# Mutating a minibinder against a Gemmatimonadota DUF2470 protein

The target is a DUF2470 domain-containing protein from Gemmatimonadota, and the sequence here may cover just one domain.

Target sequence: MTTETTSALAPADVLAATRDFFLGDDRMVDAWVDTESDTHIAFCTFRGNLSVAAFPDPAGPDGTRIRVTTLREEGIVPRLLAYLALAHARPSNVGP

Starting binder, 63 residues: SMAERIIATLEPIVTALNKEVNELEAADEEAPSEELKEKIETIDAIKEILLGIYKAALEEAKN

Here is the predicted structure of the unmutated complex.
Amino acid sequence: MTTETTSALAPADVLAATRDFFLGDDRMVDAWVDTESDTHIAFCTFRGNLSVAAFPDPAGPDGTRIRVTTLREEGIVPRLLAYLALAHARPSNVGP
Amino acid sequence: SMAERIIATLEPIVTALNKEVNELEAADEEAPSEELKEKIETIDAIKEILLGIYKAALEEAKN
């Protein structure tokens, strides 16, 4: 499964937030890094794998294009995308 | 530590099992086969056993 979206975060910040989502203290699943570069990070879990690529998006309104590719972790993708959206917003901006 | 060694041993094994499942699922989607489904089910059962060991090792490594 491949999903694309956009973000106002710089590509490096998208990758850093992705890393925090999978490896942070409040992580949803136990995961480890398979590969990473300046433009992507790939994780393995017991269930499958998930990778995030982030590039400049000169044609888009937000500046960054995010590509999420996964096998068997499709359920995590909405949560990851919500996390990335909140990473752009201030951490305490969860609404009144 | 022994917990850290268990974690380091299991992660490459699970990575390889996931790659094999990916290939088997792609083949089964292209041409459904009971043999492919049995192999996938076997690998998933193995991963469940290994997951129990992995979670125990993670808890041990916290202490």
């Amino acid at each position: 499964m491949t999903t694309e979206t956009t973000s106002a975060l710089a590509p490096a910040d998208v990758l850093a937030a992705t890393r925090d989502f999978f490896l942070g203290d409040d992580r949803m699943v136990d995961a480890w890094v398979d590969t990473e570069s300046d433009t992507h990070i790939a994780f393995c879990t017991f269930r499958g794998n998930l990778s995030v690529a982030a590039f400049p998006d000169p044609a888009g309104p937000d500046g960054t294009r995010i590509r999420v590719t996964t096998l068997r972790e499709e359920g995590i993708v909405p949560r990851l995308l919500a996390y990335l959206a909140l990473a752009h917003a201030r951490p305490s901006n969860v609404g009144p | 530590s022994m917990a850290e060694r268990i974690i380091a041993t299991l992660e490459p094994i699970v990575t390889a099992l996931n790659k094999e499942v990916n290939e088997l699922e792609a083949a089964d989607e292209e041409a459904p086969s009971e043999e492919l489904k049995e192999k996938i089910e076997t690998i998933d059962a193995i991963k469940e056993i290994l997951l129990g060991i992995y979670k125990a090792a993670l808890e041990e490594a916290k202490n």

The target's site spans strands and loops, with aromatic W32 and F46, acidic D30, basic R72 and the loop backbone from T45 to G48. The binder faces it with two helices.

Each mutant is compared with the parent, the best design so far. All structures and effects on binding are computed predictions, presumably reasonable but not measured.

## Y54F

Problem: Is the Y54F mutant better, worse or the same as the parent at binding the target?

Solution: Predicted to be worse. In the parent, Y54 of helix 2 rests against target D30, W32 and F46. The mutant cannot be placed reliably on the target. Phenylalanine lacks only the hydroxyl, which suggests that a polar tip is useful here.

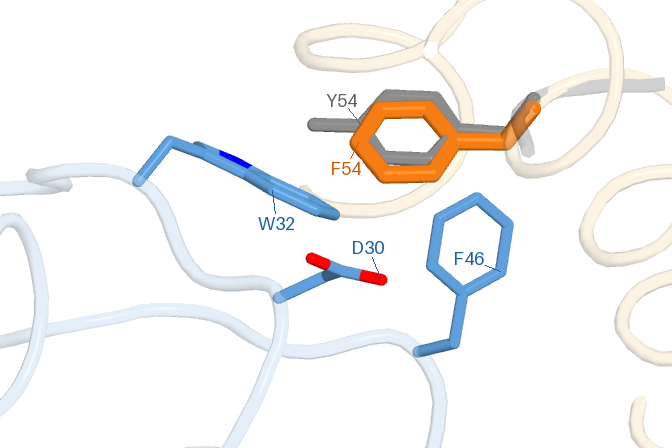
Y54F, with the old side chain in gray, the new one in orange and target D30, W32 and F46 in blue. Only one of the repeated predictions is pictured each time, with dashes for its possible hydrogen bonds; the discussion ignores those that don't recur across predictions.

## E11Q and K47L

Problem: Suppose E11Q and K47L are present. Does the design become a poorer binder?

Solution: Yes, a poorer one in the prediction, with no dependable pose. The parent's E11 lies against target W32, and its K47 hydrogen-bonds to the backbone of target F46 and R47. A leucine side chain cannot make such bonds, though either mutation could be responsible.

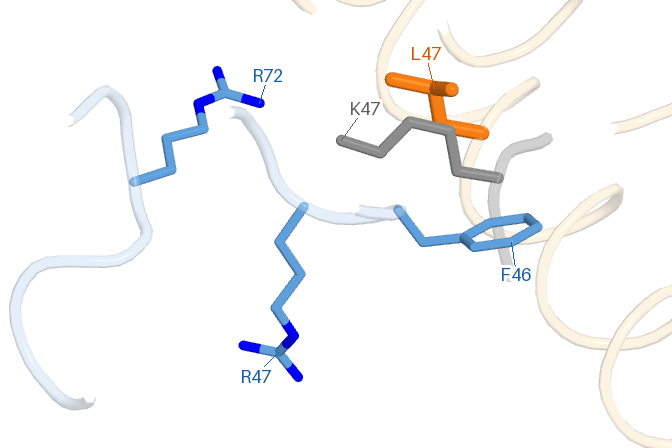
K47L beside target F46, R47 and R72.

## E11N

Problem: Does E11N make the binder less effective?

Solution: Yes, it is expected to be less effective, and its placement is uncertain. Asparagine is shorter than glutamate and uncharged, so it may fail to reproduce the parent's contact between helix 1 and target W32.

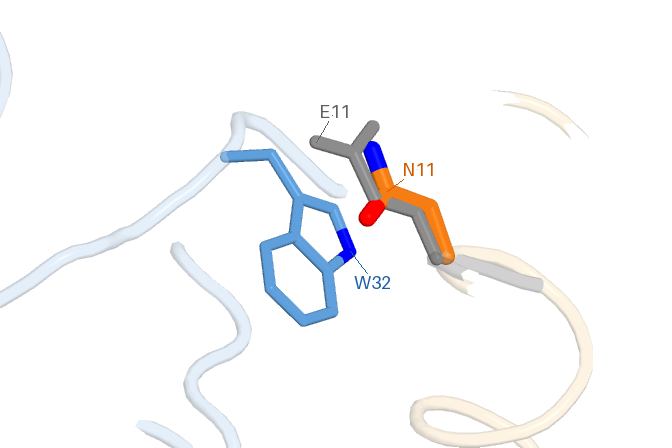
E11N beside target W32.

## D44T and Y54R

Problem: Predict the consequence of D44T and Y54R for target engagement.

Solution: Probably far weaker engagement, with no clear binding arrangement predicted. Threonine lacks the charge for binder D44's salt bridge to target R72, and arginine replaces the ring that meets target D30, W32 and F46. Both losses plausibly contribute.

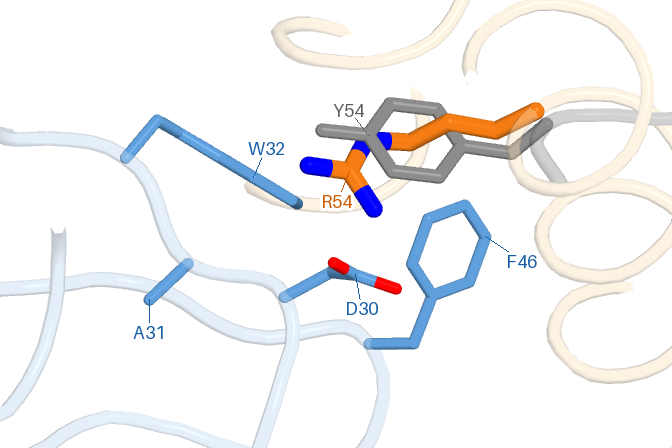
Y54R, overlaid on the parent's pose, with target D30, A31, W32 and F46.

## E11G and L51F

Problem: Is the effect of E11G with L51F on affinity enhancing, neutral or detrimental?

Solution: Detrimental, as modelled. The parent's E11 and L51 touch target W32 and F46, respectively. Glycine removes a side chain and can loosen a helix, while phenylalanine adds bulk. Without a trustworthy pose, the cause stays open.

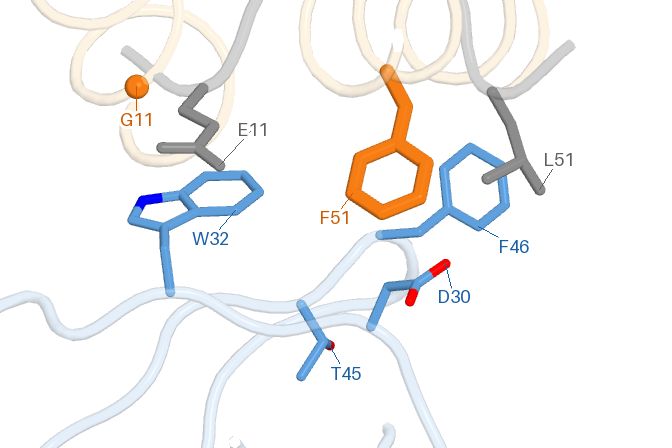
L51F and E11G with target D30, W32, T45 and F46.

## L50S and Y54M

Problem: Say whether L50S with Y54M hurts or helps binding.

Solution: The pair is predicted to hurt greatly. In the parent, both positions lean on target F46. A small polar serine and a flexible methionine may cover that ring poorly, but the mutant's own contacts are uncertain.

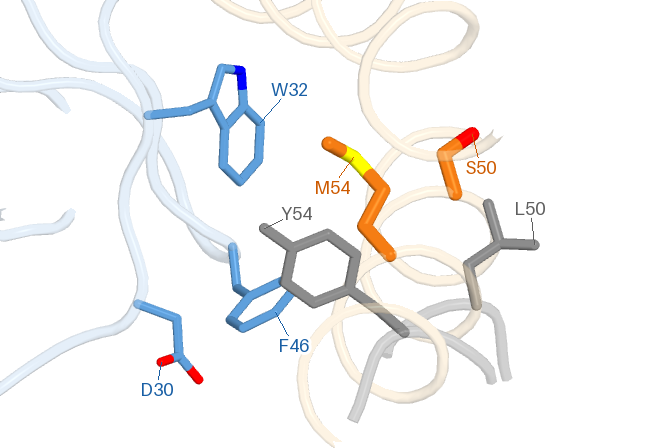
Y54M and L50S with target D30, W32 and F46.

## Y54M and L58Y

Problem: Does the mutant with Y54M and L58Y bind better, worse or the same as the parent?

Solution: Far worse, by prediction, and without a settled pose. The parent's Y54 and L58 both contact target D30, and its Y54 also reaches target W32 and F46. A tyrosine one turn along the helix apparently cannot replace the one removed, and may carry its own cost.

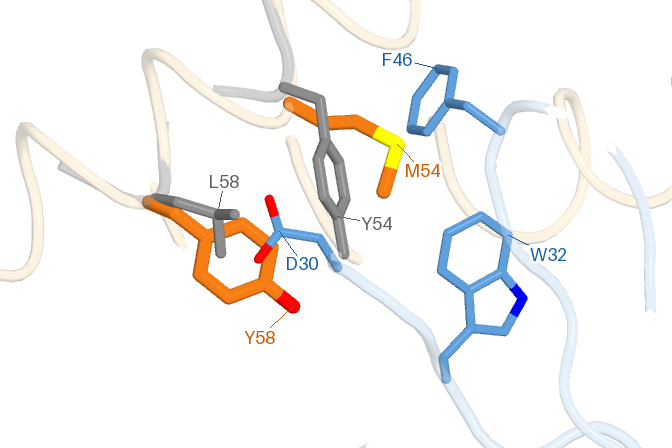
Y54M and L58Y, overlaid on the parent's pose, with target D30, W32 and F46.

## D28E

Problem: Suppose D28E is present. Is the result a poorer binder?

Solution: No, it is expected to be about as good as before. Binder position 28, on helix 1, makes no lasting target contact with either residue, and the charge is conserved. The starting design remains the parent.

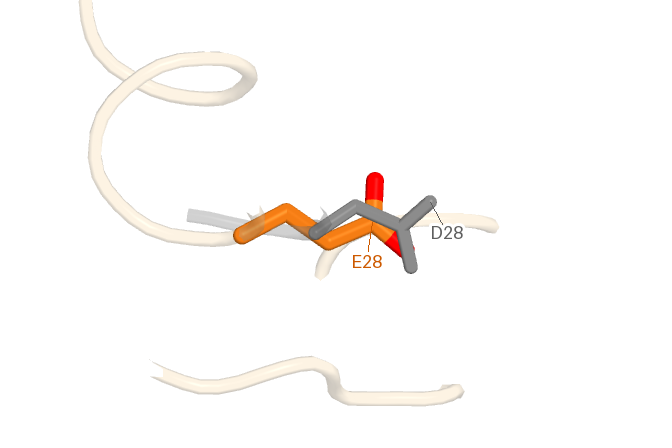
D28E, with no target residue near enough to draw.

## N18S and V21W

Problem: Do N18S and V21W render the binder less effective?

Solution: Yes, far less effective in the prediction, with no reliable placement. The parent's N18 hydrogen-bonds to the backbone of target T45 and G48, while its V21 grazes target R72. Serine may be too short to reach the loop, and tryptophan may crowd the interface.

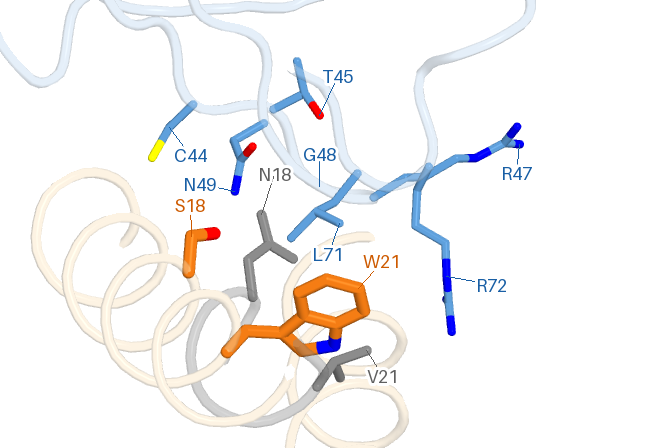
N18S and V21W with target residues including T45, G48, L71 and R72.

## E20L and L58R

Problem: Predict how E20L and L58R affect target engagement.

Solution: Stronger engagement is predicted, and this mutant becomes the parent. The contacts do not explain why. Binder position 20 has no stable target contact before or after, and R58 trades leucine's contact with target D30 for a place near the like-charged target R27. Binder K47 also loses its bond to the target R47 backbone, and binder L50 eases off target F46. Neither mutation can be credited alone.

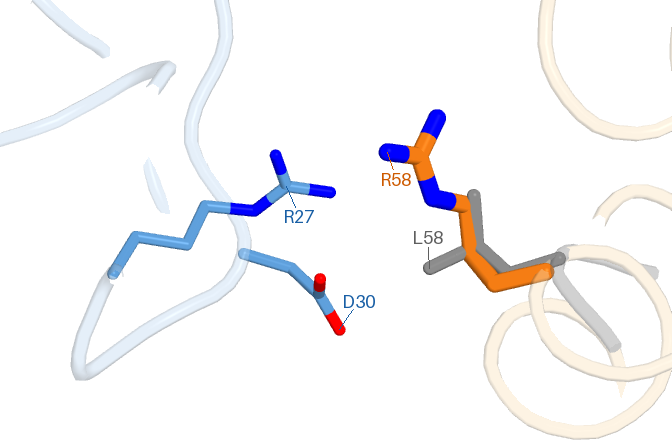
L58R beside target R27 and D30.

## L51H

Problem: Classify the effect of L51H on affinity: enhancing, neutral or detrimental?

Solution: Strongly enhancing, as computed. Like leucine, histidine at this helix 2 position sits against target F46, but it adds a hydrogen bond to target D30. Its polar ring probably suits a spot between an aromatic and an acidic residue. Binder K47 also regains its bond to the target R47 backbone. L51H joins E20L and L58R in the parent.

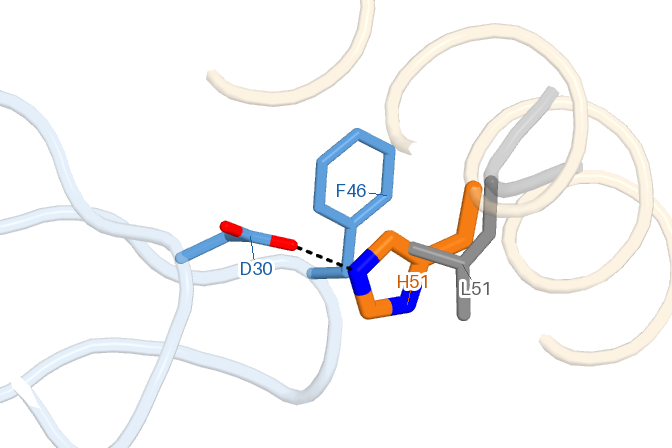
L51H beside target D30 and F46.

## E11M and E25M

Problem: Say whether E11M with E25M helps or hurts binding.

Solution: The pair is expected to hurt. Binder position 11 still meets target W32, but binder Y54 loses contact with that ring. Binder E25's salt bridge to target R72 gives way to a methionine that only brushes target L71 and R72. The missing charge pair is a plausible cause, though it is not isolated.

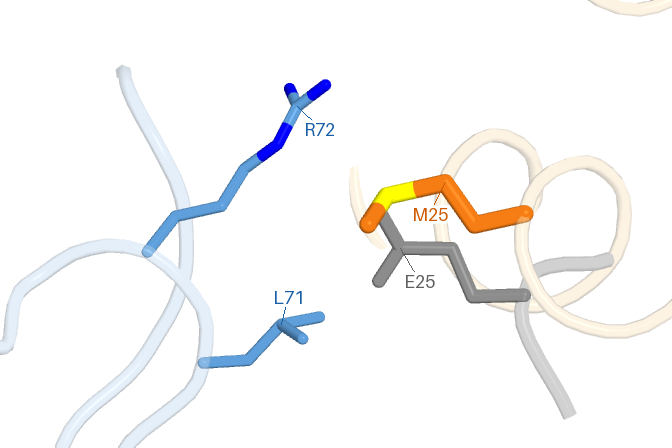
E25M beside target L71 and R72.

## K19R and L50Y

Problem: With K19R and L50Y, is binding better, worse or the same as the parent's?

Solution: About the same, as modelled, so neither is kept. Binder R19 forms a salt bridge with target D34, which lysine only skims, while binder position 50 stays at the fringe of target F46. An added salt bridge need not improve a design, perhaps because water competes for the charges.

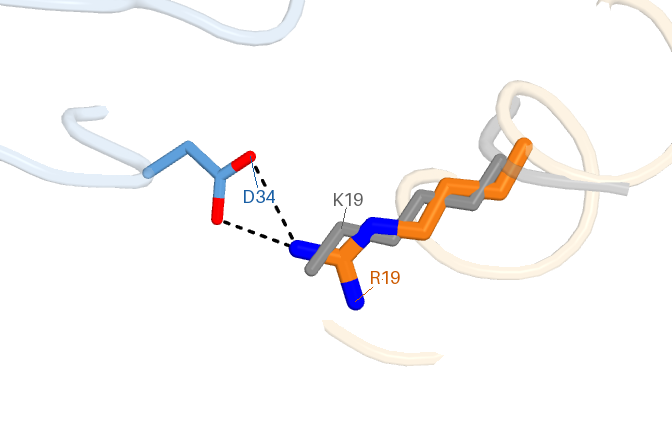
K19R beside target D34.

## N18S

Problem: Suppose the parent gains N18S alone. Does it become a poorer binder?

Solution: Yes, a poorer one is predicted. Asparagine's hydrogen bonds to the backbone of target T45 and G48 disappear, and serine hardly reaches either residue. This position seems to need length as well as polarity.

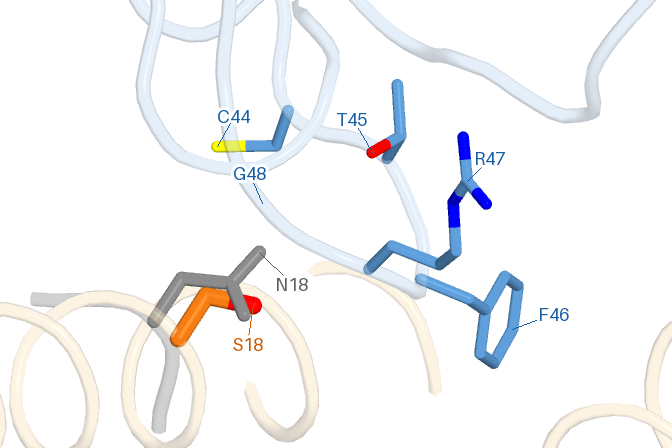
N18S beside target C44, T45, F46, R47 and G48.

## E11Q and V14F

Problem: Do E11Q and V14F make the binder less effective?

Solution: Yes, it is computed to be far less effective. Both positions still touch target W32, and position 14 still touches target F46. However, binder H51 loses its hydrogen bond to target D30, and binder Y54 leaves target F46. The larger phenylalanine may push helix 2 aside, although E11Q could share the blame.

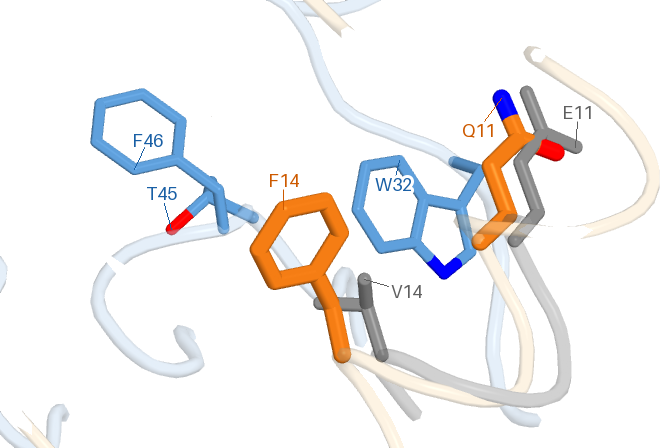
V14F and E11Q with target W32, T45 and F46.

## L24A and D28Y

Problem: Predict the consequence of L24A and D28Y for target engagement.

Solution: Stronger engagement is expected, and both mutations are kept. Neither position holds a contact with the target before or after. Nearby on helix 1, V21 now settles against target R72 and binder N22 hydrogen-bonds to target N49. Either mutation may act indirectly by adjusting how the helix sits.

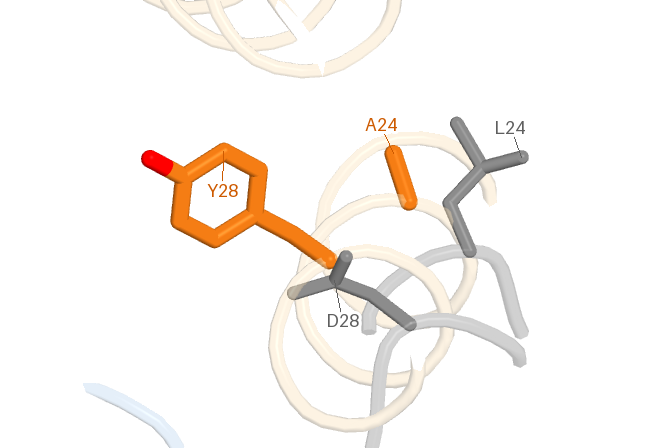
L24A and D28Y, with no target residue near enough to draw.

## The final design

The best design carries E20L, L24A, D28Y, L51H and L58R. It is predicted to bind far better than the start, and its interface is modelled with confidence.

Final sequence: SMAERIIATLEPIVTALNKLVNEAEAAYEEAPSEELKEKIETIDAIKEILHGIYKAAREEAKN

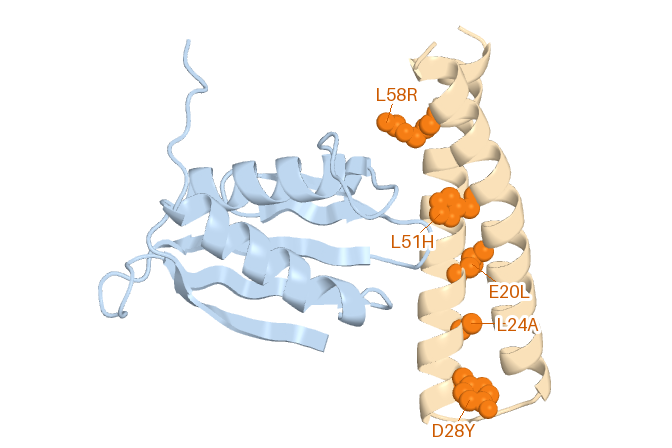
The final complex, with the target in pale blue, the binder in pale orange and side chains that differ from the start as orange spheres.

## What this target wants from a binder

The predictions favor covering target W32 and F46 with the binder's E11, compact V14 and aromatic Y54, hydroxyl included. The clearest single gain is histidine at binder position 51, which touches target F46 while hydrogen-bonding to target D30.

Polar side chains complete the favored interface. Binder N18 and K47 hold the target's loop backbone, binder T15 and N22 hydrogen-bond to target W32 and N49 respectively, and acidic binder E25 and D44 pair with target R72.

The predictions argue against shortening binder E11 or N18, or replacing Y54. On the weaker evidence of paired mutations, they also disfavor large rings at binder positions 14 and 21 and loss of charge at 25, 44 or 47. Positions without direct contacts remain worth exploring, since changes there can also improve predicted binding.